Designing a minibinder against a xylose isomerase-like TIM barrel protein

The binder covers a largely hydrophobic surface of exposed strands, with flanking helices and loops, on a xylose isomerase-like TIM barrel domain-containing protein from Enterocloster clostridioformis. All structures and changes in binding described here are computed, and none has been confirmed by measurement.

Target sequence: MEHSLFPFKTGFQCVLESKEQLPQLRRLFRLLHREGFYGGELNLPDLDLIKPEELKSLLNEYQMKMNMLATGVYAKTHGLSLSSGIPGERIRAVNGCKRNIDYAASMGCGIIIGFLKGGPGSDSEFAERLFLESMLKLKPYNRRKKSAGPH

Starting binder, 90 residues: RRVEAPEELGDATVRRIAEPNDEGRTITVPAEDGRRLRIPLVPGMVYAYKGTSSLDADGRLVLAVRRVTVTPLDDPFAPPSDPDDALVLR

Structure prediction before any mutation:
């Protein structure tokens, strides 16, 4: 029996680690469109790997949208934690997150903060407070980027 | 379609942000144990379905769901207690 897995604004997470994986990504986009997905949730270790304009064009070719930008592979690749007890590491994570917000704004979508919040061992009350402090910086930044709109 | 088999079949994450017009709707997902789970959508919640993906004999995408997480969309001050839980920043 054919099932529409997710007929409503549902995104499938897609990792693109290198340009060499583009043929496989194209085949995945074709499959996802056939299956009724709204779009992809791209997860990128390097934001310069594919520019927003290039990614938009690729998605449009397959009638797909950018649902959200996932940040987990980026966070793991760059060793980032929004809850790190080490101020320099937390500052790098905030700045990295801002770069993801910029990319997502160019794509017209938001971001997913999963592993970027902090990896294993980041569930202490102190780490949660530090995460919330990071979010107090990031939420206004995100709003400013969204309110500027596309040019 | 993933060509070439199980090694290209791997961990999959599917995500939906439930919107107001989703009130009263459900998403049906196959679980790893073969059951079919019916997950009601509550507007303002983010649903993440994690598991494995594969292609069946007809080349259709099958998601075998191991875990479903549900988190509020707009509350950065209600952090998930599990590192795998995600916060959406729209």
């Amino acid at each position: 029996m054919e099932h529409s897995l997710f007929p409503f604004k549902t995104g499938f997470q897609c990792v693109l680690e290198s340009k060499e994986q583009l043929p496989q990504l194209r085949r995945l986009f074709r499959l996802l469109h056939r299956e009724g997905f709204y779009g992809g949730e791209l997860n990128l270790p390097d934001l310069d790997l594919i520019k927003p304009e290039e990614l938009k064009s690729l998605l449009n070719e397959y009638q797909m949208k950018m649902n959200m930008l996932a940040t987990g592979v980026y966070a793991k690749t760059h060793g980032l934690s929004l809850s790190s007890g080490i101020p320099g590491e937390r500052i790098r994570a905030v700045n990295g997150c801002k770069r993801n917000i910029d990319y997502a704004a160019s794509m017209g979508c938001g971001i997913i903060i999963g592993f970027l919040k902090g990896g294993p061992g980041s569930d202490s009350e102190f780490a949660e407070r530090l995460f919330l402090e990071s979010m107090l910086k990031l939420k206004p930044y995100n709003r400013r980027k969204k309110s500027a709109g596309p040019h | 379609r993933r060509v070439e088999a199980p090694e290209e079949l791997g961990d999959a994450t599917v995500r939906r942000i439930a919107e107001p017009n989703d009130e009263g709707r459900t998403i049906t997902v196959p679980a790893e144990d073969g059951r079919r789970l019916r997950i009601p959508l509550v507007p303002g919640m983010v649903y993440a379905y994690k598991g494995t993906s594969s292609l069946d004999a007809d080349g259709r995408l099958v998601l075998a769901v191991r875990r479903v997480t549900v988190t509020p969309l707009d509350d950065p001050f209600a952090p998930p207690s599990d590192p795998d839980d995600a916060l959406v920043l729209r």

1. With V14L/R16Q/E19H, the binder is predicted to bind far more weakly, and it adopts a different pose. In its first strand, V14 rests against target F6, F12 and F37, whereas leucine reaches only the last two. Binder R16 lies on target F8 and hydrogen-bonds to the backbone of F8 and K9, but Q16 makes no lasting contact, nor does H19. Loosening two positions in one strand may unseat it.

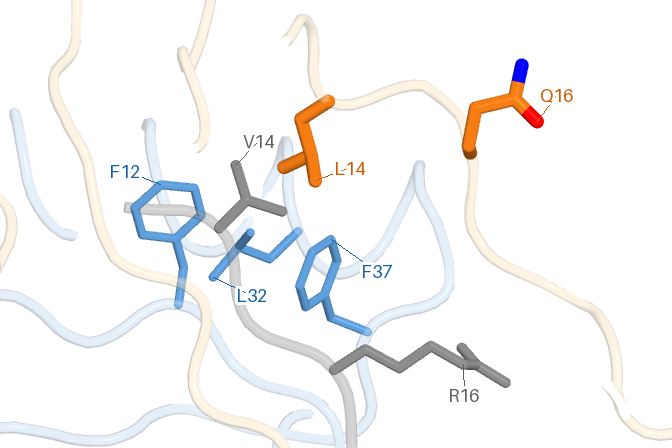
V14L and R16Q near target F12, L32 and F37, with the old binder laid onto the new pose; old side chains are gray, new ones orange and target residues blue. Throughout, dashed lines are the polar contacts of just the one model drawn; a bond that most other predictions lack is treated as absent in the text.

2. T13L/E19D is much less likely to bind, by the model, and yields no reliable pose. Binder T13 pairs its backbone with target Q13, while loop residue E19 only grazes target K9. Leucine lacks threonine's strand-favoring beta branch, which might matter, but there are no new contacts to test that idea.

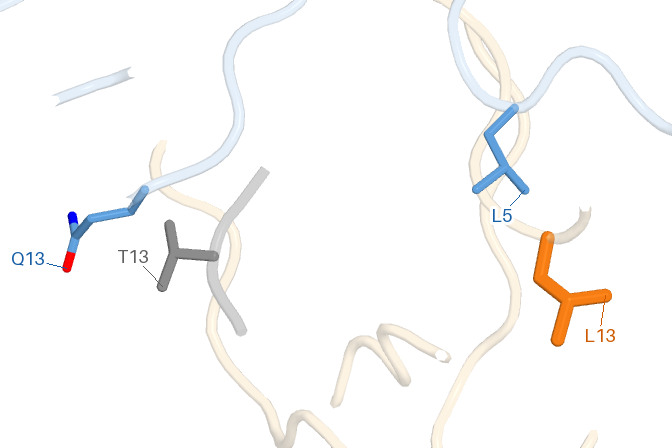
T13L near target L5 and Q13, with the variant laid onto the earlier pose.

3. The edits V14M/R15Q/D74R are expected to hurt greatly, again leaving the pose uncertain. Binder R15 pairs its backbone with target G11, lies against I112 and forms a salt bridge with E41, which neutral glutamine cannot do. Methionine also replaces the compact binder V14, and D74R reverses a loop charge near target K139. Any of these could contribute.

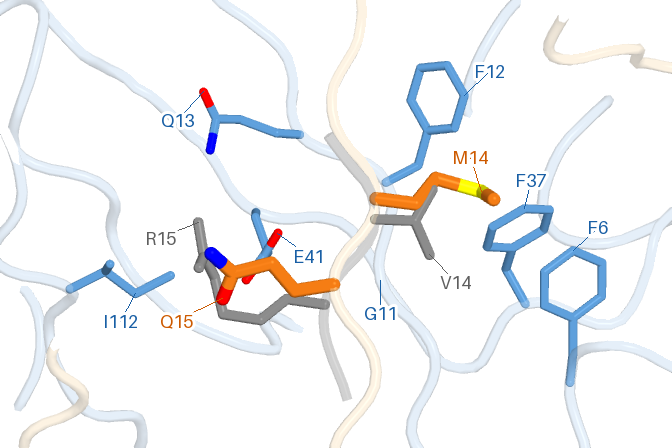
R15Q and V14M with target F6, G11, F12, Q13, F37, E41 and I112.

4. Under L61W/P76Q/P83N, the modelled interface deteriorates sharply and no dependable pose emerges. Binder L61, in the sixth strand, fits against target F12, E35 and F37, where tryptophan may be too large. The two prolines hardly meet the target, though replacing them could loosen their loop.

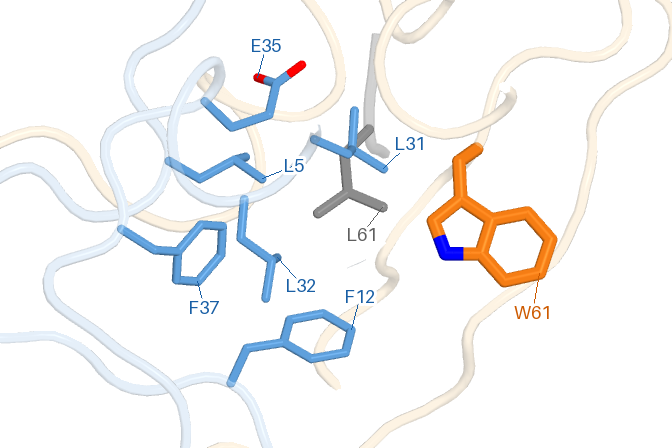
L61W near target L5, F12, L31, L32, E35 and F37, with the variant laid onto the earlier pose.

5. E8F/L87V is predicted to bind more tightly and becomes the best design so far. Binder E8, in the opening loop, has no steady partner, but phenylalanine there nestles among target C14, Q21, Q24, L25 and L28. Next door, binder E7 gains a hydrogen bond to target Q21, and binder L9 meets target F12. In the last strand, V87 keeps its backbone pairing with target I113 and its contact with F131, while giving up M135. Burying a ring in a partly hydrophobic pocket is the likelier source of the gain, although neither edit is tested alone.

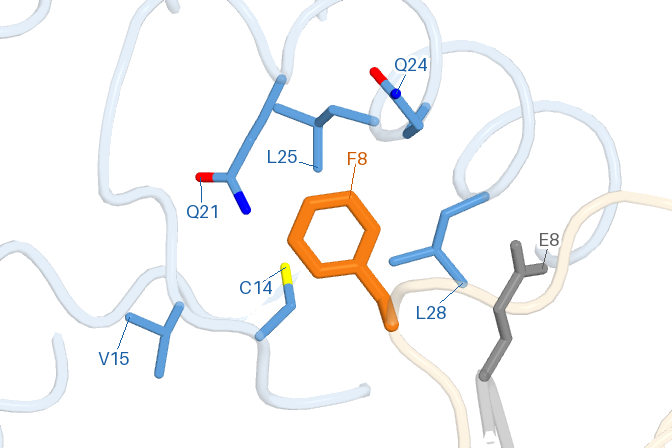
E8F with target C14, V15, Q21, Q24, L25 and L28, with the old binder laid onto the new pose.

6. Adding R25Q/T28Y/V88I is expected to hurt. Binder R25 lies against target H3 and F8, contacts that glutamine loses, and tyrosine fails to keep the hydrogen bond from binder T28 to target E2. Binder I88 touches the same target residues as valine, M68 and I112. The losses at 25 and 28 seem to outweigh a new salt bridge from binder R36 to target E2.

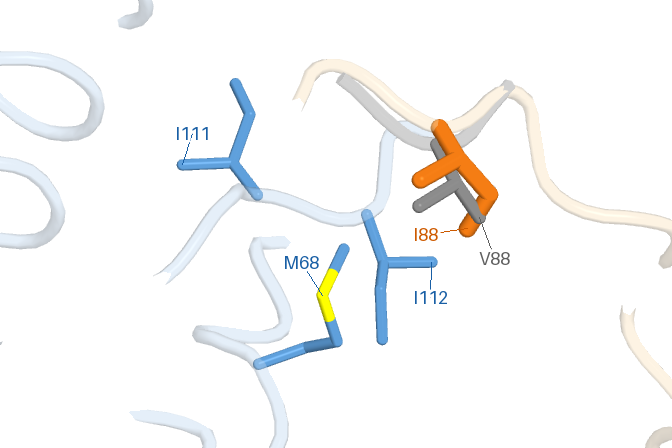
V88I with target M68, I111 and I112.

7. F8Y/P83K leaves predicted binding about the same, and is not kept. Binder Y8 retains most of the pocket and hydrogen-bonds to the backbone of target V15, but the pose shifts and the contacts of binder residues 7 and 8 with target Q21 disappear. K83 finds no partner. The pocket appears to accept either ring.

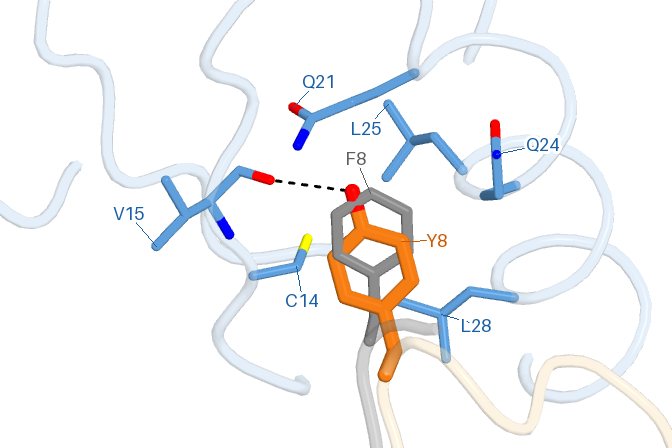
F8Y with target C14, V15, Q21, Q24, L25 and L28.

8. After R15V/R16A, the binder is far less likely to bind, by the model. Its V15 still pairs with target G11 and touches E41 and I112, but the salt bridge to E41 is gone. Binder A16 stays on target F8 and adds T10. Since the strand remains in place, the missing charge pair is a plausible cause, though the smaller residue at 16 may share the blame.

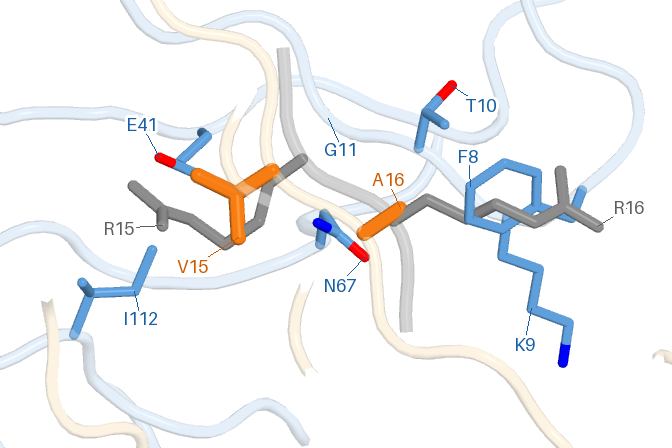
R15V and R16A with target F8, K9, T10, G11, E41, N67 and I112.

9. With R16F/A78V/S81A, the modelled interface neither improves nor deteriorates, so the edits are set aside. Binder F16 lies on target F8, as arginine does, and also reaches T10, while binder L9 and A12 lose target F12. Loop positions 78 and 81 have no steady contact before or after. Position 16 apparently does not need a charge.

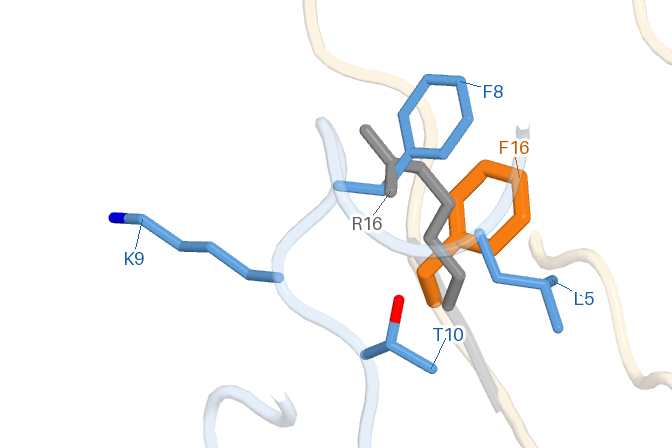
R16F with target L5, F8, K9 and T10.

10. E4P/D22E/G24A is expected to make little difference, and is not carried forward. The original binder residues, all in loops, merely brush target R27, F8 and M1 respectively, and their replacements hold no steady contact. The salt bridge from binder E19 to target K9 also goes, suggesting it is dispensable.

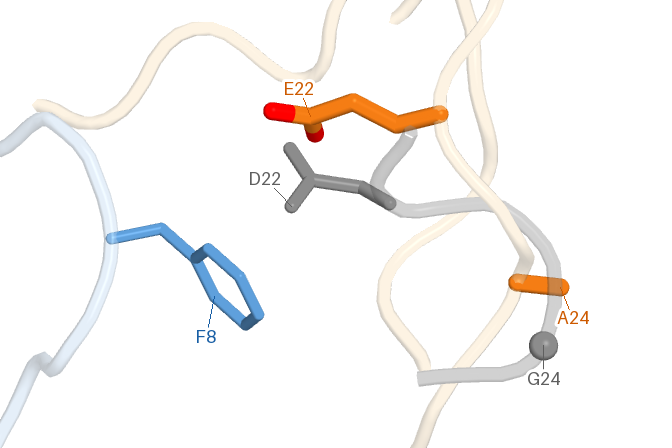
D22E and G24A with target F8.

11. The modelled interface improves with T13I/R16F/L41I, which becomes the best design so far. Binder I13 keeps the backbone pairing with target Q13 and adds side-chain packing against it. Binder F16 stays on target F8, now joined by I41, where leucine had no steady contact. Isoleucine suits a strand, and hydrophobic groups suit an exposed aromatic ring. Because R16F brings no net gain in round 9, the isoleucines may matter more, but no edit is isolated.

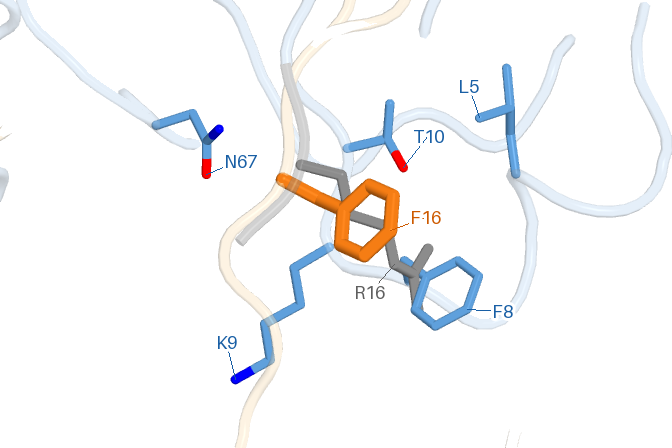
R16F with target L5, F8, K9, T10 and N67.

12. A binder carrying R15L/P83E is predicted to bind much more weakly. Its L15 preserves the backbone bonds to target G11 and N67 and the packing on I112, but loses E41 entirely. E83 has no steady contact, and proline there is already replaced without net cost in round 7. As in rounds 3 and 8, a large predicted loss accompanies removal of R15, which points to its salt bridge.

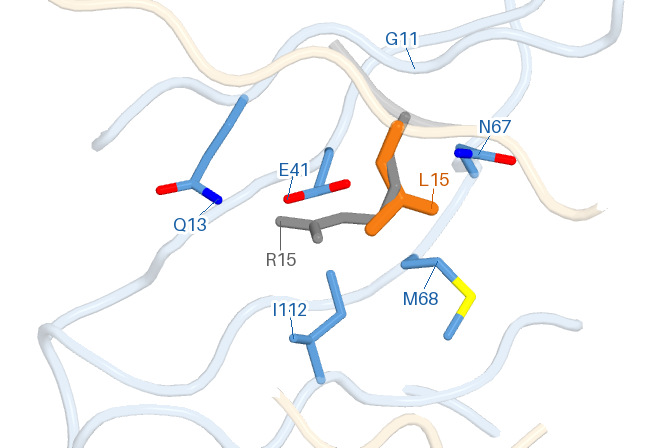
R15L with target G11, Q13, E41, N67, M68 and I112.

13. E4D/I13Y/A86I is about as likely to bind as before, by the model, and is not adopted. Binder D4 gains a salt bridge with target R30, and Y13 meets target Q13 much as isoleucine does. In the last strand, I86 adds target G114 and F131 to alanine's contacts with I113 and K117. Why these additions bring no gain is unclear. Tyrosine's acceptance also argues against size alone explaining round 2.

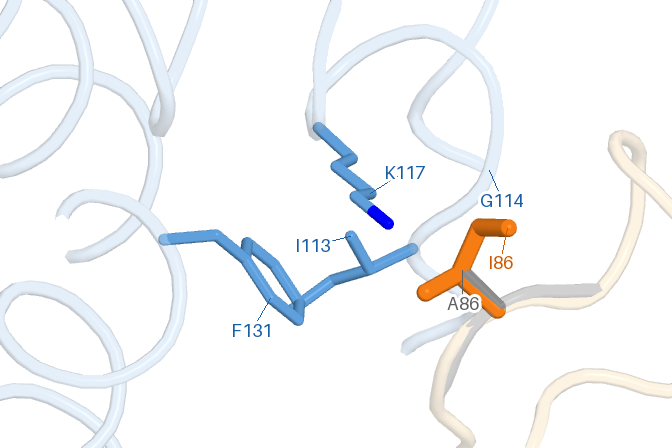
A86I with target I113, G114, K117 and F131.

14. L61V/L89S is expected to hurt, and the pose shifts. Binder V61 touches target L31 and E35 but loses F12, F37 and the backbone bond to E35. Binder L89 pairs with target I111 and packs against I111, M135 and N142, and serine keeps none of this. A small polar side chain seems poorly suited to that mostly hydrophobic site.

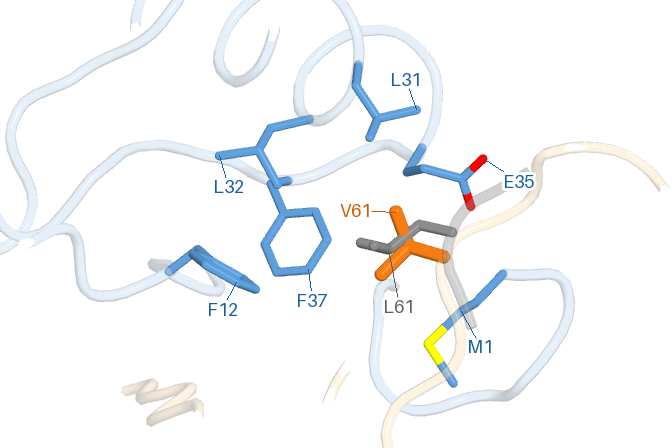
L61V with target M1, F12, L31, L32, E35 and F37.

15. For R60N/L61P, predicted binding is essentially unchanged, and the best design so far stands. Binder N60 loses the salt bridge to target E35, and P61 gives up the same contacts as valine. Binder F8 meanwhile trades target C14 and Q21 for F12 and L31, perhaps compensating. This tolerance hints that L89S is the costlier edit in round 14.

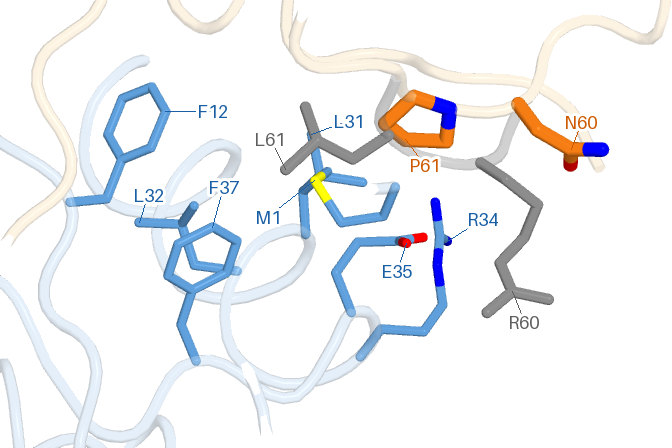
L61P and R60N with target M1, F12, L31, L32, R34, E35 and F37.

The best design overall comes from round 11 and carries E8F/T13I/R16F/L41I/L87V. It is predicted to bind far more tightly than the start, with a confidently modelled interface.

Final binder: RRVEAPEFLGDAIVRFIAEPNDEGRTITVPAEDGRRLRIPIVPGMVYAYKGTSSLDADGRLVLAVRRVTVTPLDDPFAPPSDPDDAVVLR

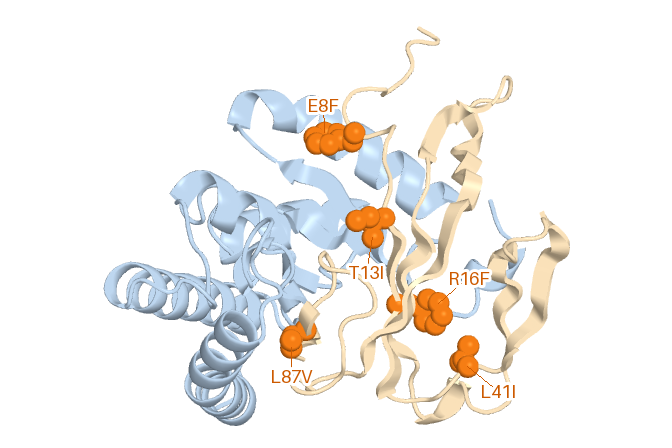
The whole final complex, with the target pale blue, the binder pale orange and side chains that differ from the start as orange spheres.

The predictions favor a binder that pairs two strands with the target: positions 13 and 15 with target Q13 and G11, and positions 86, 87 and 89 with target I113 and I111. They favor arginine at binder 15 facing target E41, an aromatic ring at binder 8 against target C14, L25 and L28, and leucine at binder 89 beside target M135. Isoleucine or tyrosine suits binder 13, and valine at 14 is best retained against target F12 and F37. Target F8 is well covered by binder F16, I41 and R25.

The changes to avoid, by these predictions, are an uncharged residue at binder 15, longer side chains at 14, tryptophan at 61 and a small polar residue at 89. Each is inferred from edits made in combination.